The starting design is an 87-residue helical minibinder that lays its first two helices against the strands and loops of an RNA-binding S4 domain-containing protein from Blastocatellia. All structures and outcomes here are computed, not measured: each effect comes from comparing predicted interfaces.

Target: MRLDLFLKISRLIPRRSLAQRFCDSGQIFVNGMVARSAKNVKAGDLIEIRAREEIRVYRIESVPISKQISKGDAANITLLISQSALPIFLSP

Starting design: QSDKEKVKLMWAKVNNQWFKIYKYYQDQGDDKKKERLGKFRSKALKEYIEYLQNKKDSREFLSKMEKMFNKLKREYERLLREKRKKQ

In silico complex, binder last:
């Protein structure tokens, strides 16, 4: 499944176009590397999302066949494994 | 400062330095250097995940990350010198 679609269906990023913009700006990583929106993802992959003040790391638990799933099911296809702040006072 | 907090701060420090270099190569359109930098970060992420899984302690993780940070810092300092010469 494409990364941008996965980010939408997992509800990690609410819109596919927003997921694409995050990928284009280098804010999304797959297995530690900046990933294009078209990258295919699979169970066991690590997704990182760099927001303004944090990095979150998720493991993909499953990739659904459907392009739409319930909110409850969406919460089960990823596992948050780390959340780390990016404190701005470390940036001279 | 707890070991967990030291790990979080070091991980943030490494990522912040990494992004400064990534931005430079992205602005230059240097896809080869971006790819090499990405592979470097994948190794750093592997170390972080192993720490989170209790496969290594905080001391081992912090030692490895300090070495990786120093490599990034030296690379960034070199890039800044090259930028000044072009101006």
């Amino acid at each position: 499944m494409r990364l941008d679609l996965f980010l939408k269906i997992s509800r990690l990023i609410p819109r596919r176009s927003l997921a694409q913009r995050f990928c284009d700006s280098g804010q999304i990583f797959v297995n530690g590397m900046v990933a294009r929106s078209a990258k295919n993802v699979k169970a066991g992959d690590l997704i990182e999302i760099r927001a303004r003040e944090e990095i979150r790391v998720y493991r993909i638990e499953s990739v659904p066949i459907s392009k739409q799933i319930s909110k409850g099911d969406a919460a089960n296809i990823t596992l948050l494994i780390s959340q780390s702040a990016l404190p701005i006072f470390l940036s001279p | 400062q707890s070991d967990k907090e030291k790990v979080k701060l070091m991980w943030a420090k490494v990522n912040n330095q990494w992004f400064k270099i990534y931005k430079y190569y992205q602005d230059q359109g240097d896809d080869k250097k971006k790819e090499r930098l990405g592979k470097f970060r994948s190794k750093a992420l592997k170390e972080y995940i192993e720490y989170l899984q209790n496969k290594k302690d905080s001391r081992e993780f912090l030692s490895k990350m300090e070495k990786m940070f120093n490599k990034l810092k030296r690379e960034y300092e070199r890039l800044l010198r090259e930028k000044r010469k072009k101006q």

On the binder's first helix, W18 rests on target F29 and V34, and F19 on target R50. On the second, R41 pairs with target E48, L45 covers target N31 and G32, and Y48 reaches target S82 and S84. Each design below is compared with its parent, the best design so far.

The first design swaps R to I at position 41. Its predicted affinity is seemingly far lower than the parent's. Binder R41 packs on target F29, hydrogen-bonds to the G32 backbone and forms a salt bridge with E48. Isoleucine can make neither polar interaction, which may be why no reliable pose emerges.

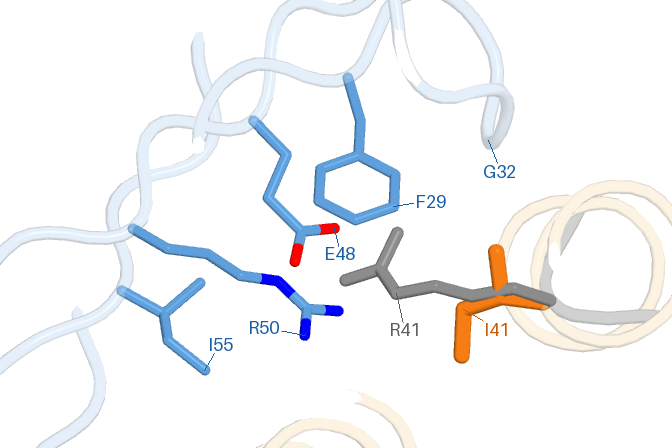
R to I at position 41 near target F29, G32 and E48, with the old side chain gray, the new one orange and target residues blue. Only one of the repeated predictions is pictured each time, with dashes for its possible hydrogen bonds; the text follows the consensus of the predictions, so the two can differ.

As a result of swapping S to T at position 42, predicted affinity drops sharply. Binder S42 hydrogen-bonds to the backbone of target N31, whereas the variant has no dependable placement. Threonine keeps the hydroxyl, so its extra methyl may crowd the target loop or suit the helix less well.

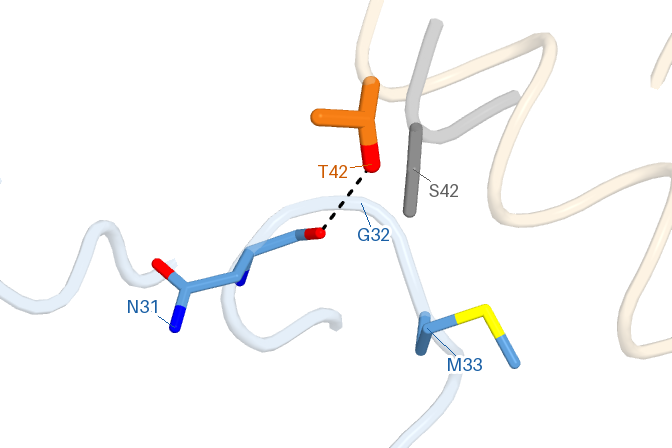
S to T at position 42, beside target N31, G32 and M33.

Consider K to E at position 8 with K to F at position 20. Predicted affinity is raised. Binder K8 only grazes target Q83 and S84, while E8 hydrogen-bonds to S84. Binder K20 skims target S91, and F20 has no consistent contact here. The new bond is a plausible cause, but neither swap is tested alone. This design becomes the parent.

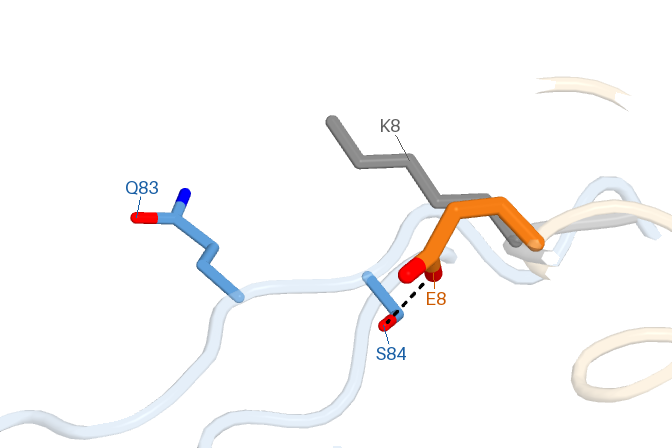
K to E at position 8, beside target Q83 and S84.

Swapping Y to K at position 48 brings a large loss in predicted binding. Binder Y48 hydrogen-bonds to target S82 and S84 and packs on S82. A flexible lysine probably cannot replace a rigid ring that holds a hydroxyl in place, and the pose becomes uncertain.

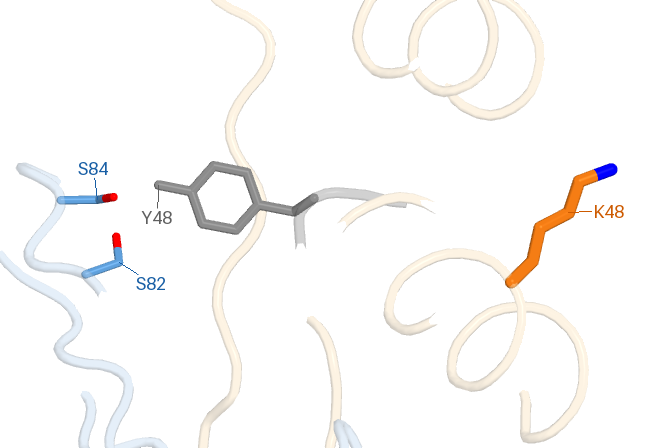
Y to K at position 48, laid onto the parent's pose near target S82 and S84.

Benchmarked against the parent, R to Y at position 41 with L to E at position 52 ranks far lower for predicted binding. Tyrosine lacks the charge to pair with target E48, and binder L52 only brushes target I81 and S82. The variant cannot be placed reliably; losing arginine is the likelier cause, though E52 may contribute.

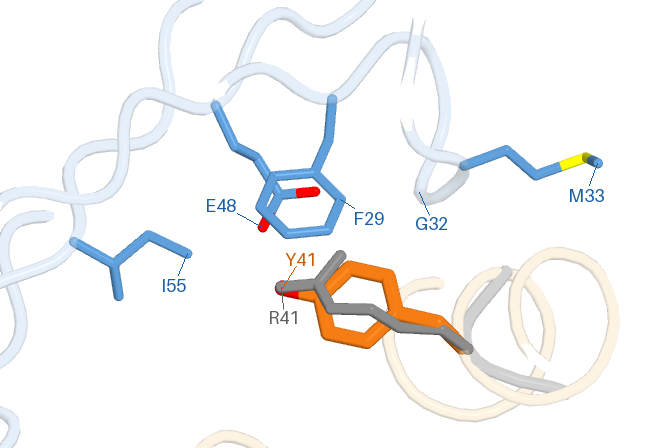
R to Y at position 41, laid onto the parent's pose near target F29, G32 and E48.

It would seem that L to M at position 9 leaves predicted affinity about where it was. Although binder L9 lies against target L90 in the starting design, it has no lasting contact in this parent, and methionine adds none. The parent keeps leucine.

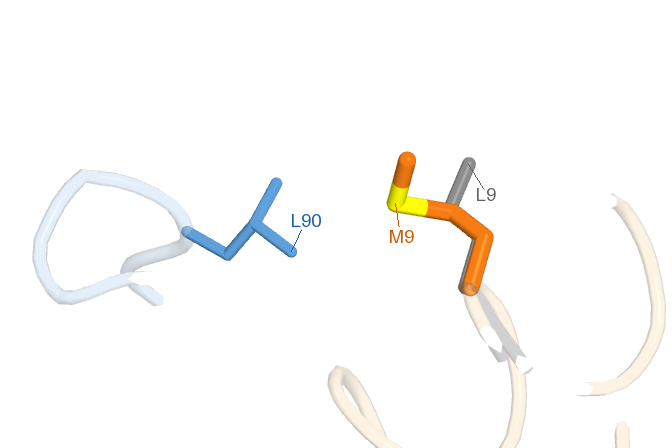
L to M at position 9, with target L90.

With Y to N at position 48, predicted affinity is seemingly far lower. Asparagine can hydrogen-bond, but is probably too short to reach target S82 and S84 as tyrosine does. No convincing pose forms, suggesting that polarity alone is insufficient.

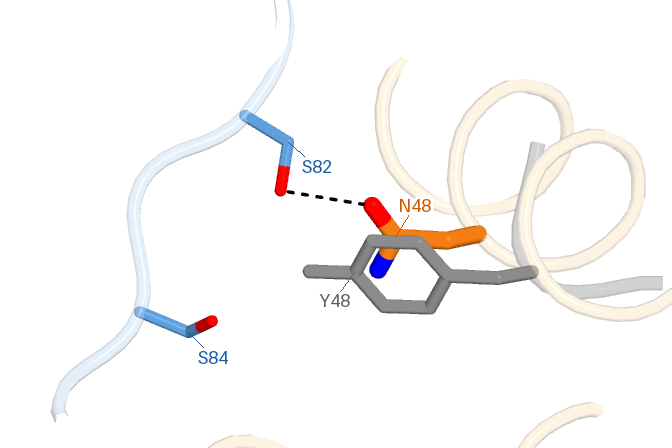
Y to N at position 48, near target S82 and S84.

After E to Y at position 35 and L to M at position 45, predicted affinity falls steeply. Binder E35 hardly meets target M33, whereas L45 fits against target N31, G32 and E48. The variant has no trustworthy pose. Methionine may fit that surface less well than branched leucine, but the new tyrosine could also interfere.

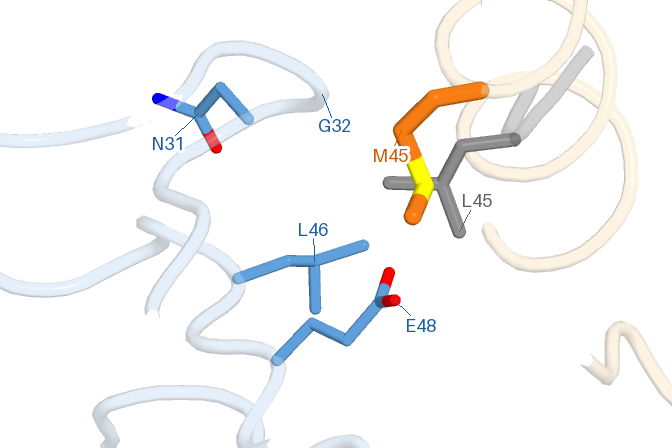
L to M at position 45, among target N31, G32, L46 and E48.

Take F to N at position 19 with Y to F at position 48. Predicted affinity is greatly lowered. One swap removes the ring lying on target R50, and the other removes the hydroxyl that can bond to target S82 and S84. Either could explain why the pose is no longer well defined.

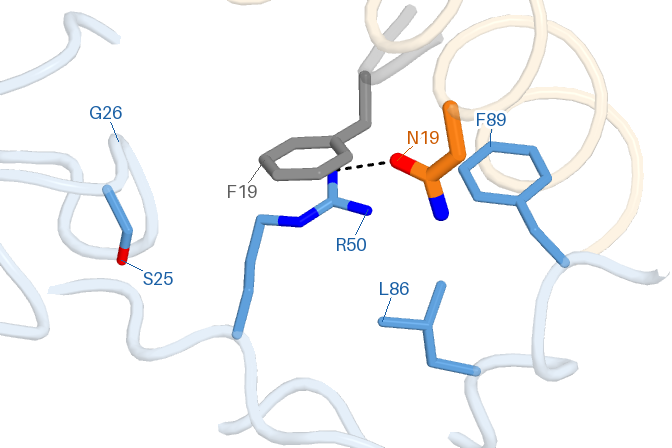
F to N at position 19, near target S25, G26 and R50.

Swapping only F to Q at position 19 means a large loss in predicted binding, again without a credible pose. An aromatic face can pack along the side chain of target R50, and a polar amide seems a poor substitute. The same loss could account for the preceding design, leaving the role of binder Y48's hydroxyl unresolved.

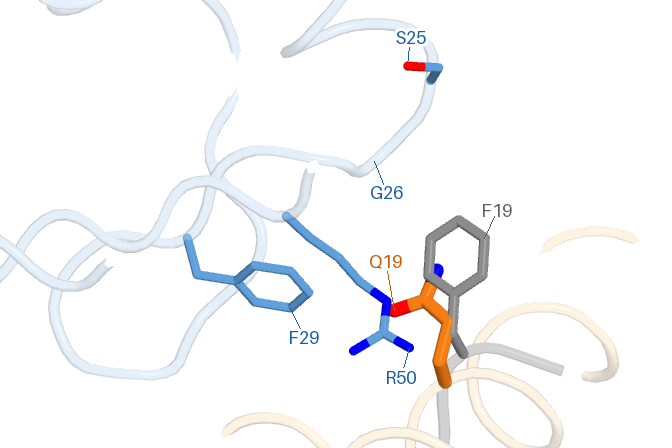
F to Q at position 19, near target G26, F29 and R50.

Against the parent, Q to Y at position 26 with L to N at position 45 ranks far lower for predicted binding. Binder Q26 just brushes target D24, so the smaller, polar replacement for L45 is the stronger suspect. Still, the variant gives no reliable pose, and neither swap is isolated.

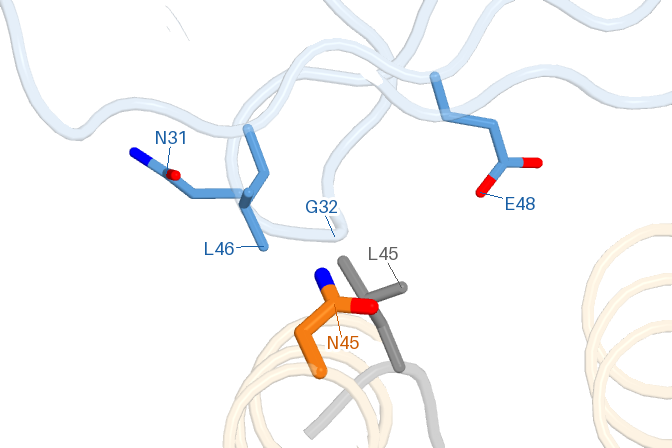
L to N at position 45, among target N31, G32, L46 and E48.

It appears that A to G at position 12 leaves predicted affinity higher. Binder A12 packs on target L86, while glycine only skims A85, L86 and P87. Elsewhere, binder N15, N16 and F19 pick up packing on target I55, L86 and Q27, respectively. Glycine usually costs helix stability, but dropping the methyl may let this helix settle closer. This design becomes the parent.

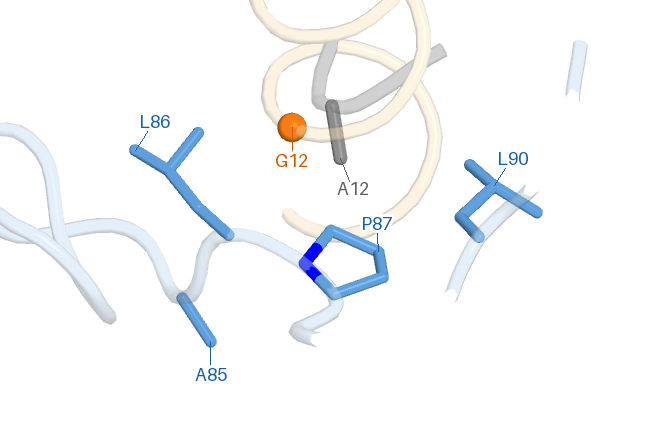
A to G at position 12, beside target A85, L86 and P87.

With E to L at position 8 and R to Q at position 41, predicted affinity is seemingly far lower. Leucine cannot hydrogen-bond to target S84, and neutral glutamine cannot form the salt bridge with target E48. Either may underlie the uncertain pose, though every replacement for arginine tried so far lacks its charge and fares poorly.

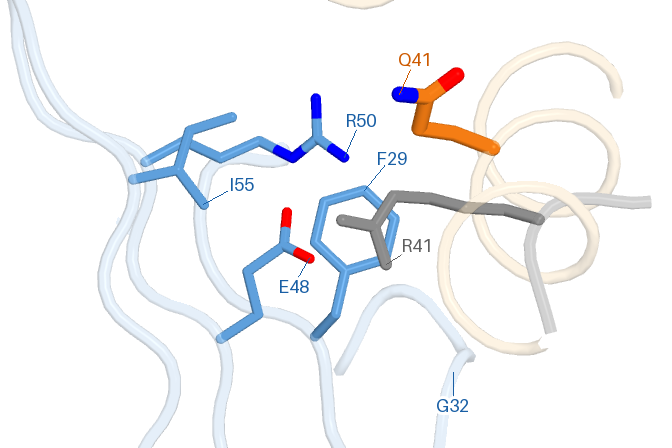
R to Q at position 41, near target F29, G32 and E48.

As a result of G to S at position 38, predicted affinity increases. Glycine scarcely reaches target G32 and M33, while serine packs on target V34 and hydrogen-bonds to its backbone, probably securing this loop. Binder S42 trades its bond to target N31 for packing on G32 and M33, so that bond seems dispensable. This design becomes the parent.

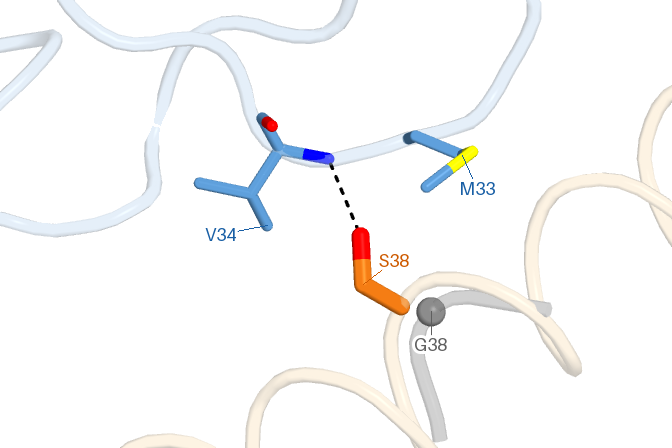
G to S at position 38, beside target M33 and V34.

Consider K to Q at position 13 with Q to L at position 17. Predicted affinity is essentially unchanged. Both residues at 13 merely graze target P87. Leucine at 17 turns a glancing contact with target F89 into packing, and binder L9 gains contact with P87. Why this brings no benefit is unclear, and neither swap is kept.

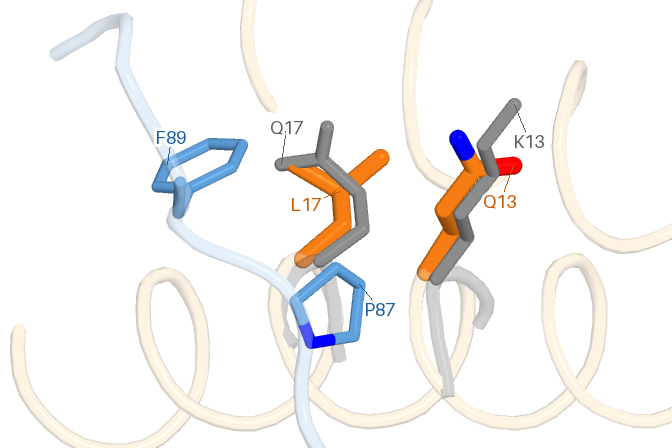
K to Q at position 13 and Q to L at position 17, near target P87 and F89.

Swapping K to R at position 4 makes no appreciable difference to predicted binding. Both side chains are positive and neither holds a contact with the target, so the parent stands.

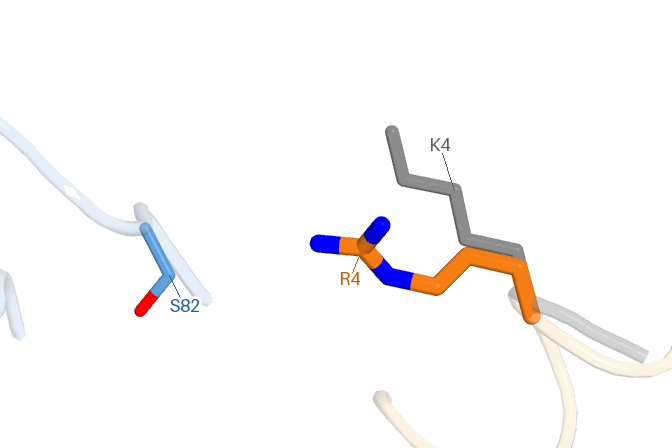
K to R at position 4, with target S82.

The best design carries K to E at position 8, A to G at 12, K to F at 20 and G to S at 38. It is predicted to bind far better than the starting design, with a confidently modelled interface in which binder F20 now packs on target F89.

Final design: QSDKEKVELMWGKVNNQWFFIYKYYQDQGDDKKKERLSKFRSKALKEYIEYLQNKKDSREFLSKMEKMFNKLKREYERLLREKRKKQ

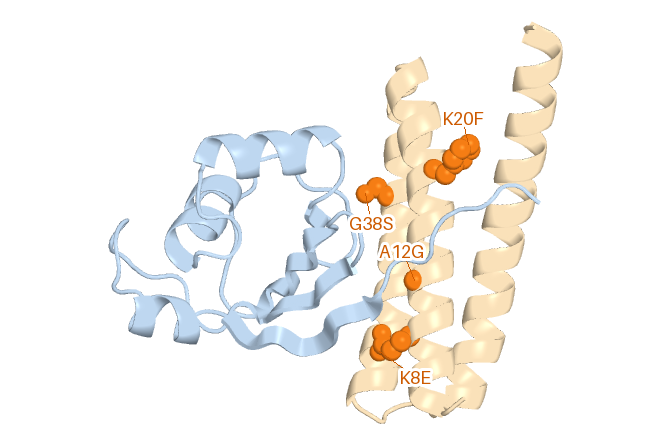
The final complex, with the target pale blue, the binder pale orange and side chains that differ from the start as orange spheres.

For this target, the predictions favor arginine at binder position 41, against target F29, G32 and E48; tyrosine at 48, reaching target S82 and S84; and phenylalanine at 19, on target R50. Leucine at 45 also looks worth keeping, though it is only ever replaced alongside another swap. Binder W18 and Y22 cover target V34, but remain untested. Small residues suit the close approaches: glycine at 12 by target L86, and serine at 38 and 42 along the target's N31 to V34 loop. Glutamate at 8 and phenylalanine at 20 are supported as a pair. The predictions argue against removing the charge at 41, replacing the rings at 19 or 48 with polar or charged chains, or using threonine at 42, and they show little to gain from the swaps tried at 4, 9, 13 and 17.